The target is a DEAD/DEAH box helicase from Enterobacterales.

Target sequence: MDNIFDYTFEAYQKCAHQLIIDEPVGRDLLIQLIENKDKYSRELDHVLADLIESAGFYPYLLKERLHISSSAQKIRFENNRSLNIEGKVFHDEQKYLLDLINSNKNVIASAPTSFGKSLLIEEIVASMKYKNILIIQPTLALLDETRKKLSRYLDKYK

Starting minibinder sequence: DDELEEAVREAFRENDDPDEAARESMRLAEKIFPGSLIIVFVDPDEGADPDGVAVRLREKADPN

Modelled complex:
């Protein structure tokens, strides 16, 4: 072990504590823990999965091939799973926006490029819930990516 | 569709504040396409490019 104090259960405990008292610091620490997952004992992977779930970082559970074991955690994970796109799950901010849209509200979203706007749009189109969907985006490059993803649902829309 | 796209571009040209341009675009879209789901994305880290703004309309297939 390179550093017993940096790669032990106490590092996960510190992360959990910071997520409660200073969420931005806790999230930054959690990202560092995810990036260094391989330096920790694999027996601690379930603790990391619990931290990821508690922070609402559900895509990292899939990306890092971690699983959660409690029934309540599994229910919360399934609440963020895409209903219409196989094998995809939304983070909490995407889920919040999707819930607003599903309550039939027009939305202005201030979201950086890394937010995953294309996946959200793909889910809305795939749901077939809306007769007409009008999407206004700031750049042609983002729209081209969205068009490519939507093409597999073309037979569901005219 | 092209008419709304040009109106949205003009809104982003006339407003330095991307949030105000997005609100104007929403209002224009609601007027032209009432009853549609309208989604406007604004990237807070990038300025909107009026010439690069694109508008897409998707219609659900007629069940008949």
């Amino acid at each position: 072990m390179d550093n017993i104090f940096d790669y032990t259960f106490e590092a996960y405990q510190k992360c959990a504590h910071q997520l409660i008292i200073d969420e931005p610091v806790g999230r930054d620490l959690l990202i560092q823990l995810i990036e260094n997952k391989d330096k920790y004992s694999r027996e601690l992977d379930h603790v990391l999965a619990d931290l990821i779930e508690s922070a609402g970082f559900y895509p990292y559970l899939l990306k890092e091939r971690l699983h959660i074991s409690s029934s309540a955690q599994k229910i919360r994970f399934e609440n963020n799973r895409s209903l219409n796109i196989e094998g995809k799950v939304f983070h909490d901010e995407q889920k919040y926006l999707l819930d607003l849209i599903n309550s039939n509200k027009n939305v202005i979203a201030s979201a950086p490029t890394s937010f995953g706007k294309s996946l959200l749009i793909e889910e809305i189109v795939a749901s077939m819930k809306y007769k007409n969907i009008l999407i206004i985006q700031p750049t042609l490059a983002l729209l081209d990516e969205t068009r490519k993803k939507l093409s597999r649902y073309l037979d569901k829309y005219k | 569709d092209d008419e709304l796209e040009e109106a949205v571009r003009e809104a982003f040209r006339e407003n330095d504040d991307p949030d105000e341009a997005a609100r104007e675009s929403m209002r224009l879209a609601e007027k032209i396409f009432p009853g549609s789901l309208i989604i406007v994305f604004v990237d807070p880290d990038e300025g909107a490019d009026p010439d690069g703004v694109a508008v897409r309309l998707r219609e659900k297939a007629d069940p008949n």

All structures and binding outcomes described here were computed rather than measured.

The first step combined Leu37Lys and Ala54Val. Leu37, in the binder's first strand, had packed against target Ile101 and Tyr130, while Ala54, in its second strand, had made a backbone hydrogen bond to target Gln137 and touched Leu143. Predicted binding was stronger, and this design became the current lead. Lys37 kept the Tyr130 contact and added hydrogen bonds to the backbone of target Ile101 and Lys105. Val54 lay against target Ile136, and binder Val53 took over the contacts of Ala54. Lysine can pack with its hydrocarbon stem while its tip bonds to carbonyls, which may have helped, as may the shifted strand pairing.

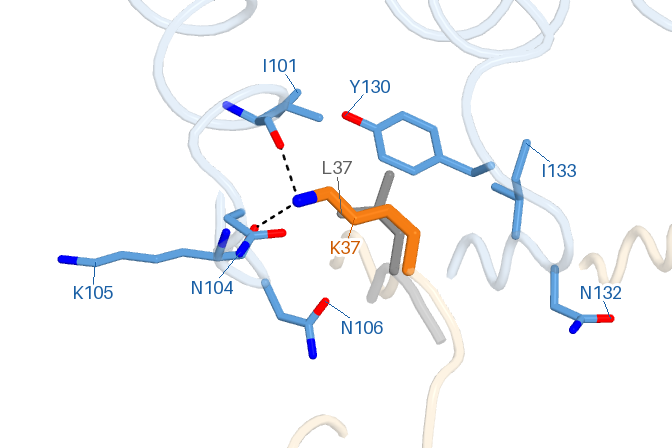
Leu37Lys near target Ile101, Lys105 and Tyr130, with the old side chain gray, the new one orange and target residues blue. Dashes in these pictures mark polar contacts in a single prediction; the description keeps to bonds found in a majority of the models.

Glu5Gln and Phe41Ala came next. Glu5, in the binder's first helix, had no steady contact, whereas Phe41, in the first strand, had rested against target Ala109, Lys117, Ile121 and Ile135. The variant ranked higher and replaced the current lead. Gln5 also stayed clear of the target, and Ala41 retained the Lys117 contact and a backbone bond to Ile136. Binder Asp19 gained a hydrogen bond to target Ser110, and binder Val42 now touched Ser110 and Pro138. Removing the ring perhaps let the strand settle, although neither replacement was tested alone.

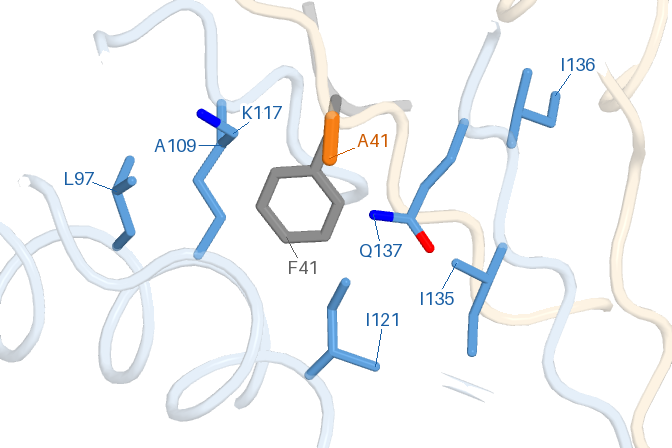
Phe41Ala among target Ala109, Lys117, Ile121 and Ile135.

Val42Ile lengthened a first-strand residue that had touched target Ser110 and Pro138 and formed backbone bonds with Ala109 and Ala111. Predicted binding was essentially unchanged, so the current lead stood. Ile42 made the same contacts, suggesting that the extra carbon was accommodated but found little more to cover.

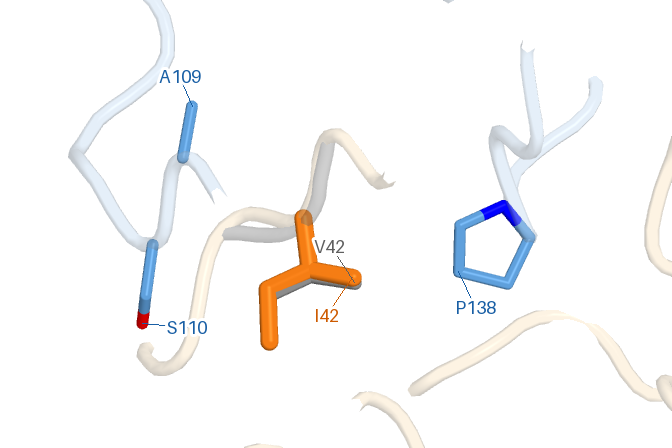
Val42Ile beside target Ala109, Ser110 and Pro138.

Asp19Tyr and Glu30Asp altered the binder's second helix, where Asp19 had hydrogen-bonded to target Ser110 and Glu30 to target Asn106. The design ranked about level with the current lead and was not kept. Tyr19 leaned on target Ile108, and the shorter Asp30 had no steady partner. Either the lost bonds contributed little or the new aromatic packing made up for them.

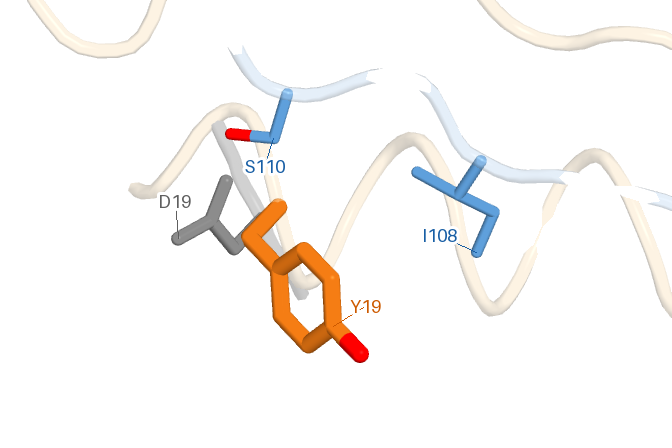
Asp19Tyr near target Ile108 and Ser110.

In the same helix, Ala29Pro replaced a residue that had only grazed target Leu134 and Ile136. This variant was predicted to bind more weakly and was discarded. Pro29 touched Leu134, but binder Leu4 lost its contact there, and binder Met26 lost target Val107. Proline cannot donate a helical backbone hydrogen bond, and its ring may also have crowded a space suited to alanine.

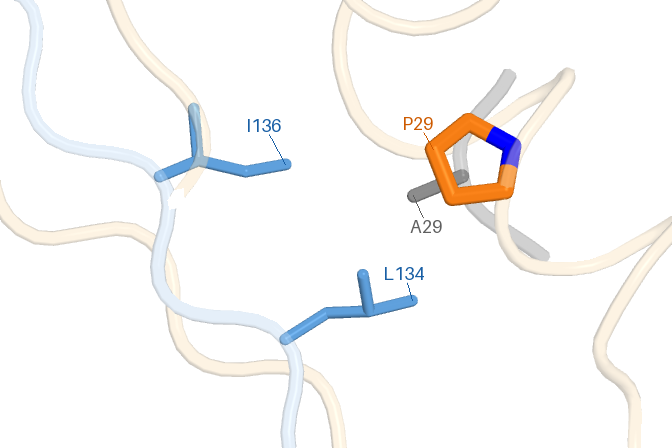
Ala29Pro facing target Leu134 and Ile136.

The following step paired Leu4His with Ser36Glu. Leu4, in the binder's first helix, had packed against target Leu134, and Ser36, in the loop before the first strand, had touched target Asn132 and Leu134. Predicted binding was much weaker, and both replacements were dropped. His4 made no steady contact, and Glu36 kept only Asn132. Withdrawing a leucine and introducing a charge probably left hydrophobic Leu134 less well covered, though the share of each replacement was unknown.

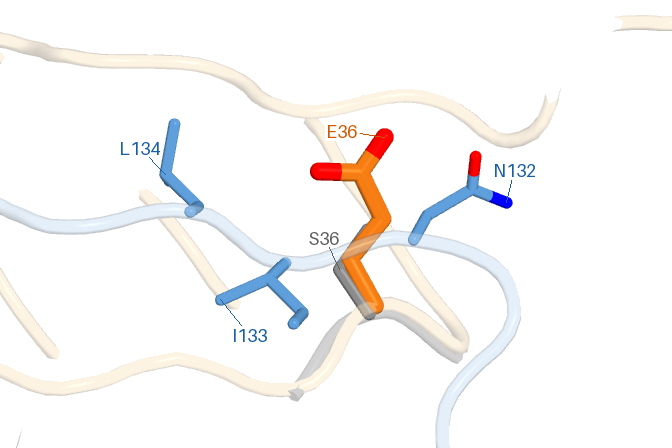
Ser36Glu beside target Asn132, Ile133 and Leu134.

Val8Leu enlarged a first-helix side chain that had rested on target Ile136. The ranking hardly moved, and the current lead was retained. Leu8 still met Ile136, while binder Val54 lost that contact and binder Val53 lost target Leu143. The position appeared to accept either aliphatic residue, with no net benefit from the larger one.

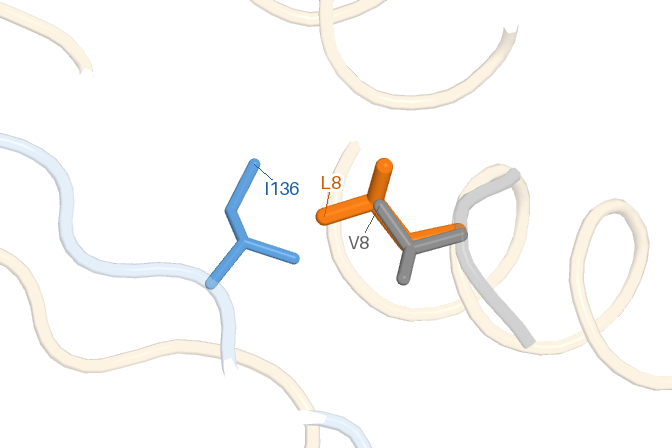
Val8Leu against target Ile136.

Val40Phe was then tried with Asp49Tyr. Val40, in the binder's first strand, had packed against target Ile108 and Ile136 and made backbone bonds to Val107 and Ala109. Asp49, in the loop between the strands, had a backbone bond to target Pro138. The design ranked far lower and was set aside. It could not be placed on the target with confidence, so its contacts were unknown. A phenyl ring may have been too large for the space by the isoleucines, but Tyr49 could also have been responsible.

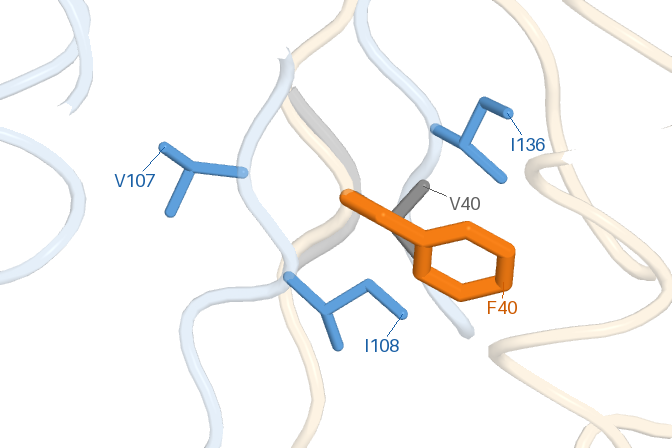
Val40Phe near target Val107, Ile108 and Ile136.

Glu59Arg reversed a charge in the loop after the binder's second strand. Glu59 had touched target Lys131 and Lys156 and formed a backbone bond with Lys131. With this single replacement the design was predicted to bind more tightly, and it became the current lead. Arg59 packed against target Met128, Lys131 and Tyr157 and hydrogen-bonded to the backbone of Met128, while binder Lys60 gained a bond to the backbone of target Asp155. The nearby lysines might have seemed to favor glutamate, but packing by a longer side chain apparently mattered more.

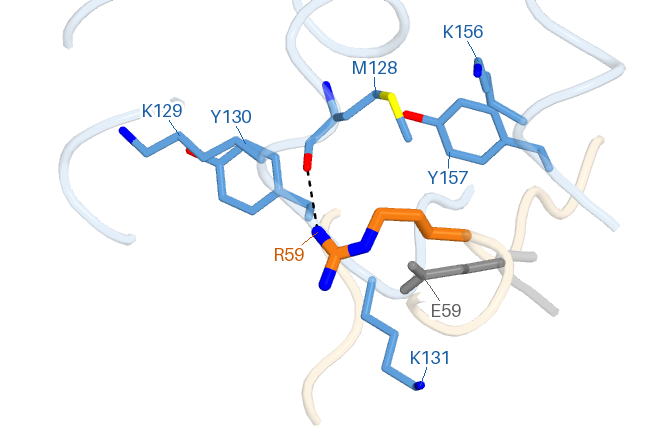
Glu59Arg among target Met128, Lys131, Lys156 and Tyr157.

Lys37Glu and Lys60Glu made the opposite charge change. Binder Lys37 had bonded to the backbone of target Ile101 and Lys105. Lys60, in the binder's tail, had bonded to the backbone of target Asp155 and lain along Asp155, Lys156 and Tyr157. Predicted binding was far weaker, and the current lead stayed. No reliable bound arrangement emerged. A carboxylate cannot donate hydrogen bonds to backbone carbonyls as lysine does, which plausibly hurt at one or both positions.

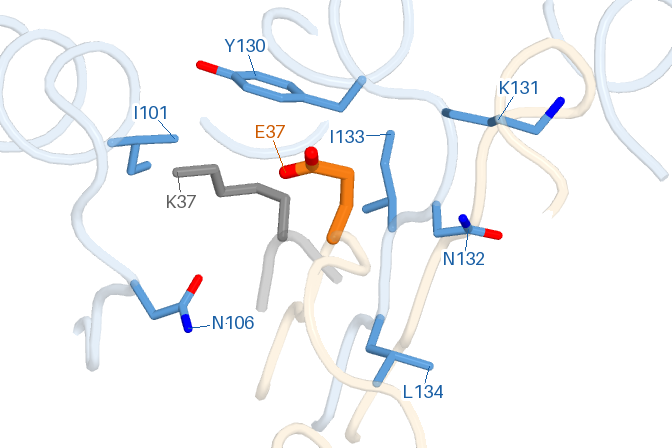
Lys37Glu laid onto the earlier design's pose, near target Ile101, Asn106 and Tyr130.

Lys60Glu was next combined with Val53Asn. Val53, in the binder's second strand, had touched target Thr139 and Leu142 and made a backbone bond to Gln137, while Lys60 had lain along target residues Asp155 to Tyr157. The pair ranked lower and was not adopted. Asn53 kept the backbone bond but touched target Leu143 instead. Glu60 exchanged the lysine's contacts for a salt bridge with target Lys158, which apparently did not repay the combined losses. The milder decline hinted that Glu37 had contributed to the previous result.

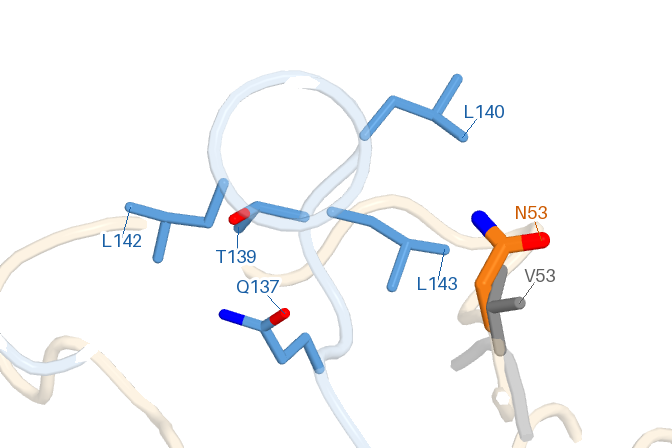
Val53Asn near target Gln137, Thr139, Leu142 and Leu143.

Lys37Leu and Lys60Pro replaced the same binder lysines with nonpolar residues, removing side chains that had reached the target backbone at Ile101, Lys105 and Asp155. Weaker binding was predicted, so the lysines remained. Leu37 preserved the strand pairing and the packing on target Ile101 and Tyr130, but Pro60 only brushed target Lys156 and Tyr157. The missing hydrogen bonds were a likely cause, although the stiffness of proline may have added to the cost.

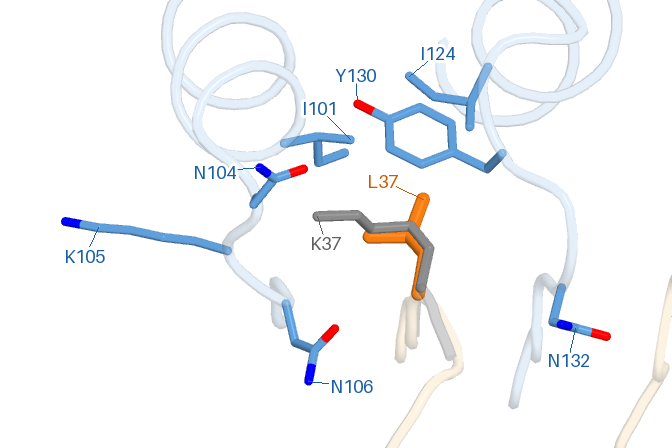
Lys37Leu beside target Ile101, Lys105 and Tyr130.

Another step joined Ala29Leu to Glu46Leu. Binder Ala29 had made only glancing contact with target Leu134 and Ile136, as had binder loop residue Glu46 with target Thr113. The variant ranked below the current lead and was dropped. Leu29 reached Ile136, and Leu46 remained at the fringe of the interface. Meanwhile binder Leu4 lost Leu134, as it had with Pro29, and binder Ser25 lost Ile136. Extra bulk at position 29 may have displaced these neighbors, though Leu46 could not be excluded as a cause.

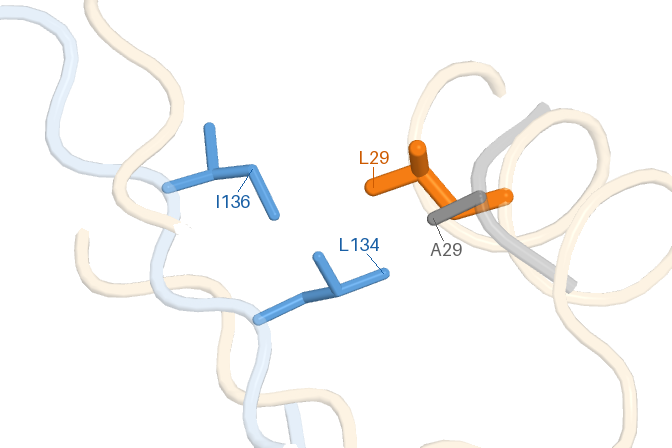
Ala29Leu facing target Leu134 and Ile136.

Ser25Met changed a small second-helix residue that had sat against target Ile136. The design was predicted to bind much more weakly and was not carried forward. Met25 still touched Ile136, but binder Ser36, Pro44 and Val53 lost contacts with target Leu134, Ser110 and Thr139, respectively. Such scattered losses suggested that methionine, despite matching a hydrophobic partner, was too large and disturbed the overall fit.

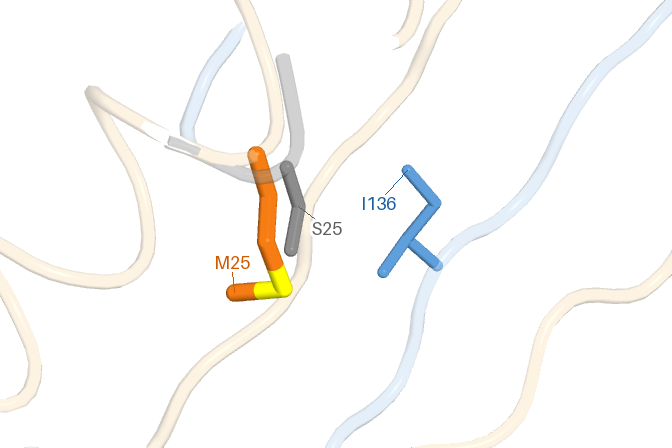
Ser25Met against target Ile136.

Asp51Gln and Arg59Met both fell in binder loops. Asp51 had made a backbone bond to target Thr139, and Arg59 had packed against target Met128, Lys131 and Tyr157 while bonding to the Met128 backbone. Predicted binding stayed about the same, as did the current lead. Gln51 bonded through its backbone to target Pro138 instead. Met59 kept the arginine's packing without its side-chain hydrogen bond. Unless Gln51 masked a loss, position 59 needed a long packing side chain more than a positive charge.

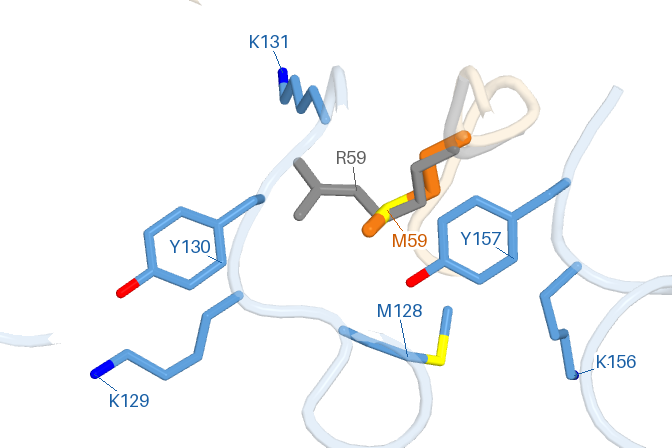
Arg59Met among target Met128, Lys131 and Tyr157.

Arg23Gln was tested with Val53Glu. Arg23, in the binder's second helix, had scarcely reached target Ile108, and binder Val53 had touched target Thr139 and Leu142. The design ranked neither clearly higher nor lower and was not kept. Gln23 packed against Ile108, while Glu53 kept the backbone bond to target Gln137 and touched Thr139, Leu140 and Leu143. Position 53 thus seemed able to accept a polar residue, which cast suspicion on Glu60 in the earlier pairing with Asn53.

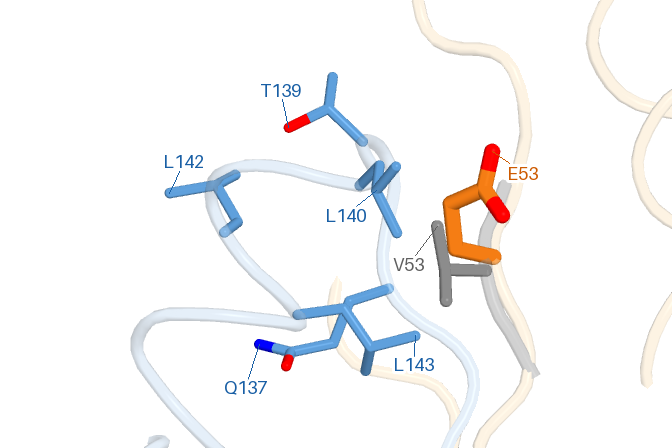
Val53Glu near target Gln137, Thr139, Leu140 and Leu143.

Lys37Glu was also paired with Gly52Thr. Binder Lys37 had bonded to the backbone of target Ile101 and Lys105, and Gly52, at the start of the binder's second strand, had lightly touched target Gln137 and Pro138. Predicted binding was far weaker, and the variant was discarded. As with the other Glu37 design, no dependable pose was found. This repetition pointed to glutamate being poorly suited to the carbonyls facing position 37, although Thr52 may also have strained the backbone.

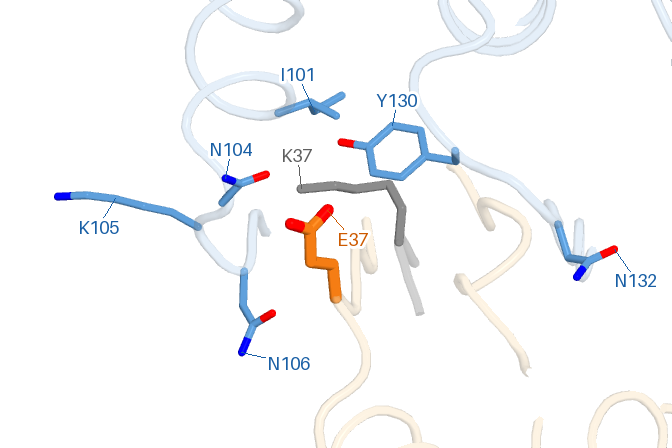
Lys37Glu near target Ile101, Lys105 and Tyr130.

The best design overall carried Glu5Gln, Leu37Lys, Phe41Ala, Ala54Val and Glu59Arg. It ranked far higher than the starting design, and its interface was predicted with confidence.

Final sequence: DDELQEAVREAFRENDDPDEAARESMRLAEKIFPGSKIIVAVDPDEGADPDGVVVRLRRKADPN

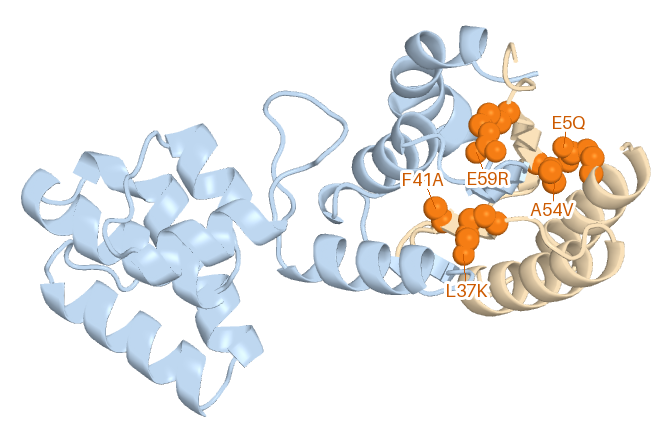
The final complex, with the target pale blue, the binder pale orange and side chains that differ from the start as orange spheres.

The predictions favored a binder that paired its backbone with the target's strands, using binder residues 37 to 42 against target Val107 to Ala111 and Asn132 to Ile136, and residues 53 to 57 against target Ile133 to Gln137. Binder Leu4, Val8, Met26 and Val40 supplied hydrophobic cover for target Ile108, Leu134 and Ile136, with modestly larger aliphatic residues tolerated at binder positions 8 and 42. Small side chains were favored at binder positions 25 and 29, and probably at 41. Lysines at 37 and 60 appeared to suit the target's backbone carbonyls, and a long side chain at 59, arginine or perhaps methionine, suited target Met128 and Tyr157.

The clearest replacements to avoid were methionine at binder position 25, proline at 29 and glutamate at 37. Paired replacements also argued, less certainly, against glutamate or proline at 60, aromatic bulk at 40 or 49, and histidine at 4 or glutamate at 36, beside target Leu134.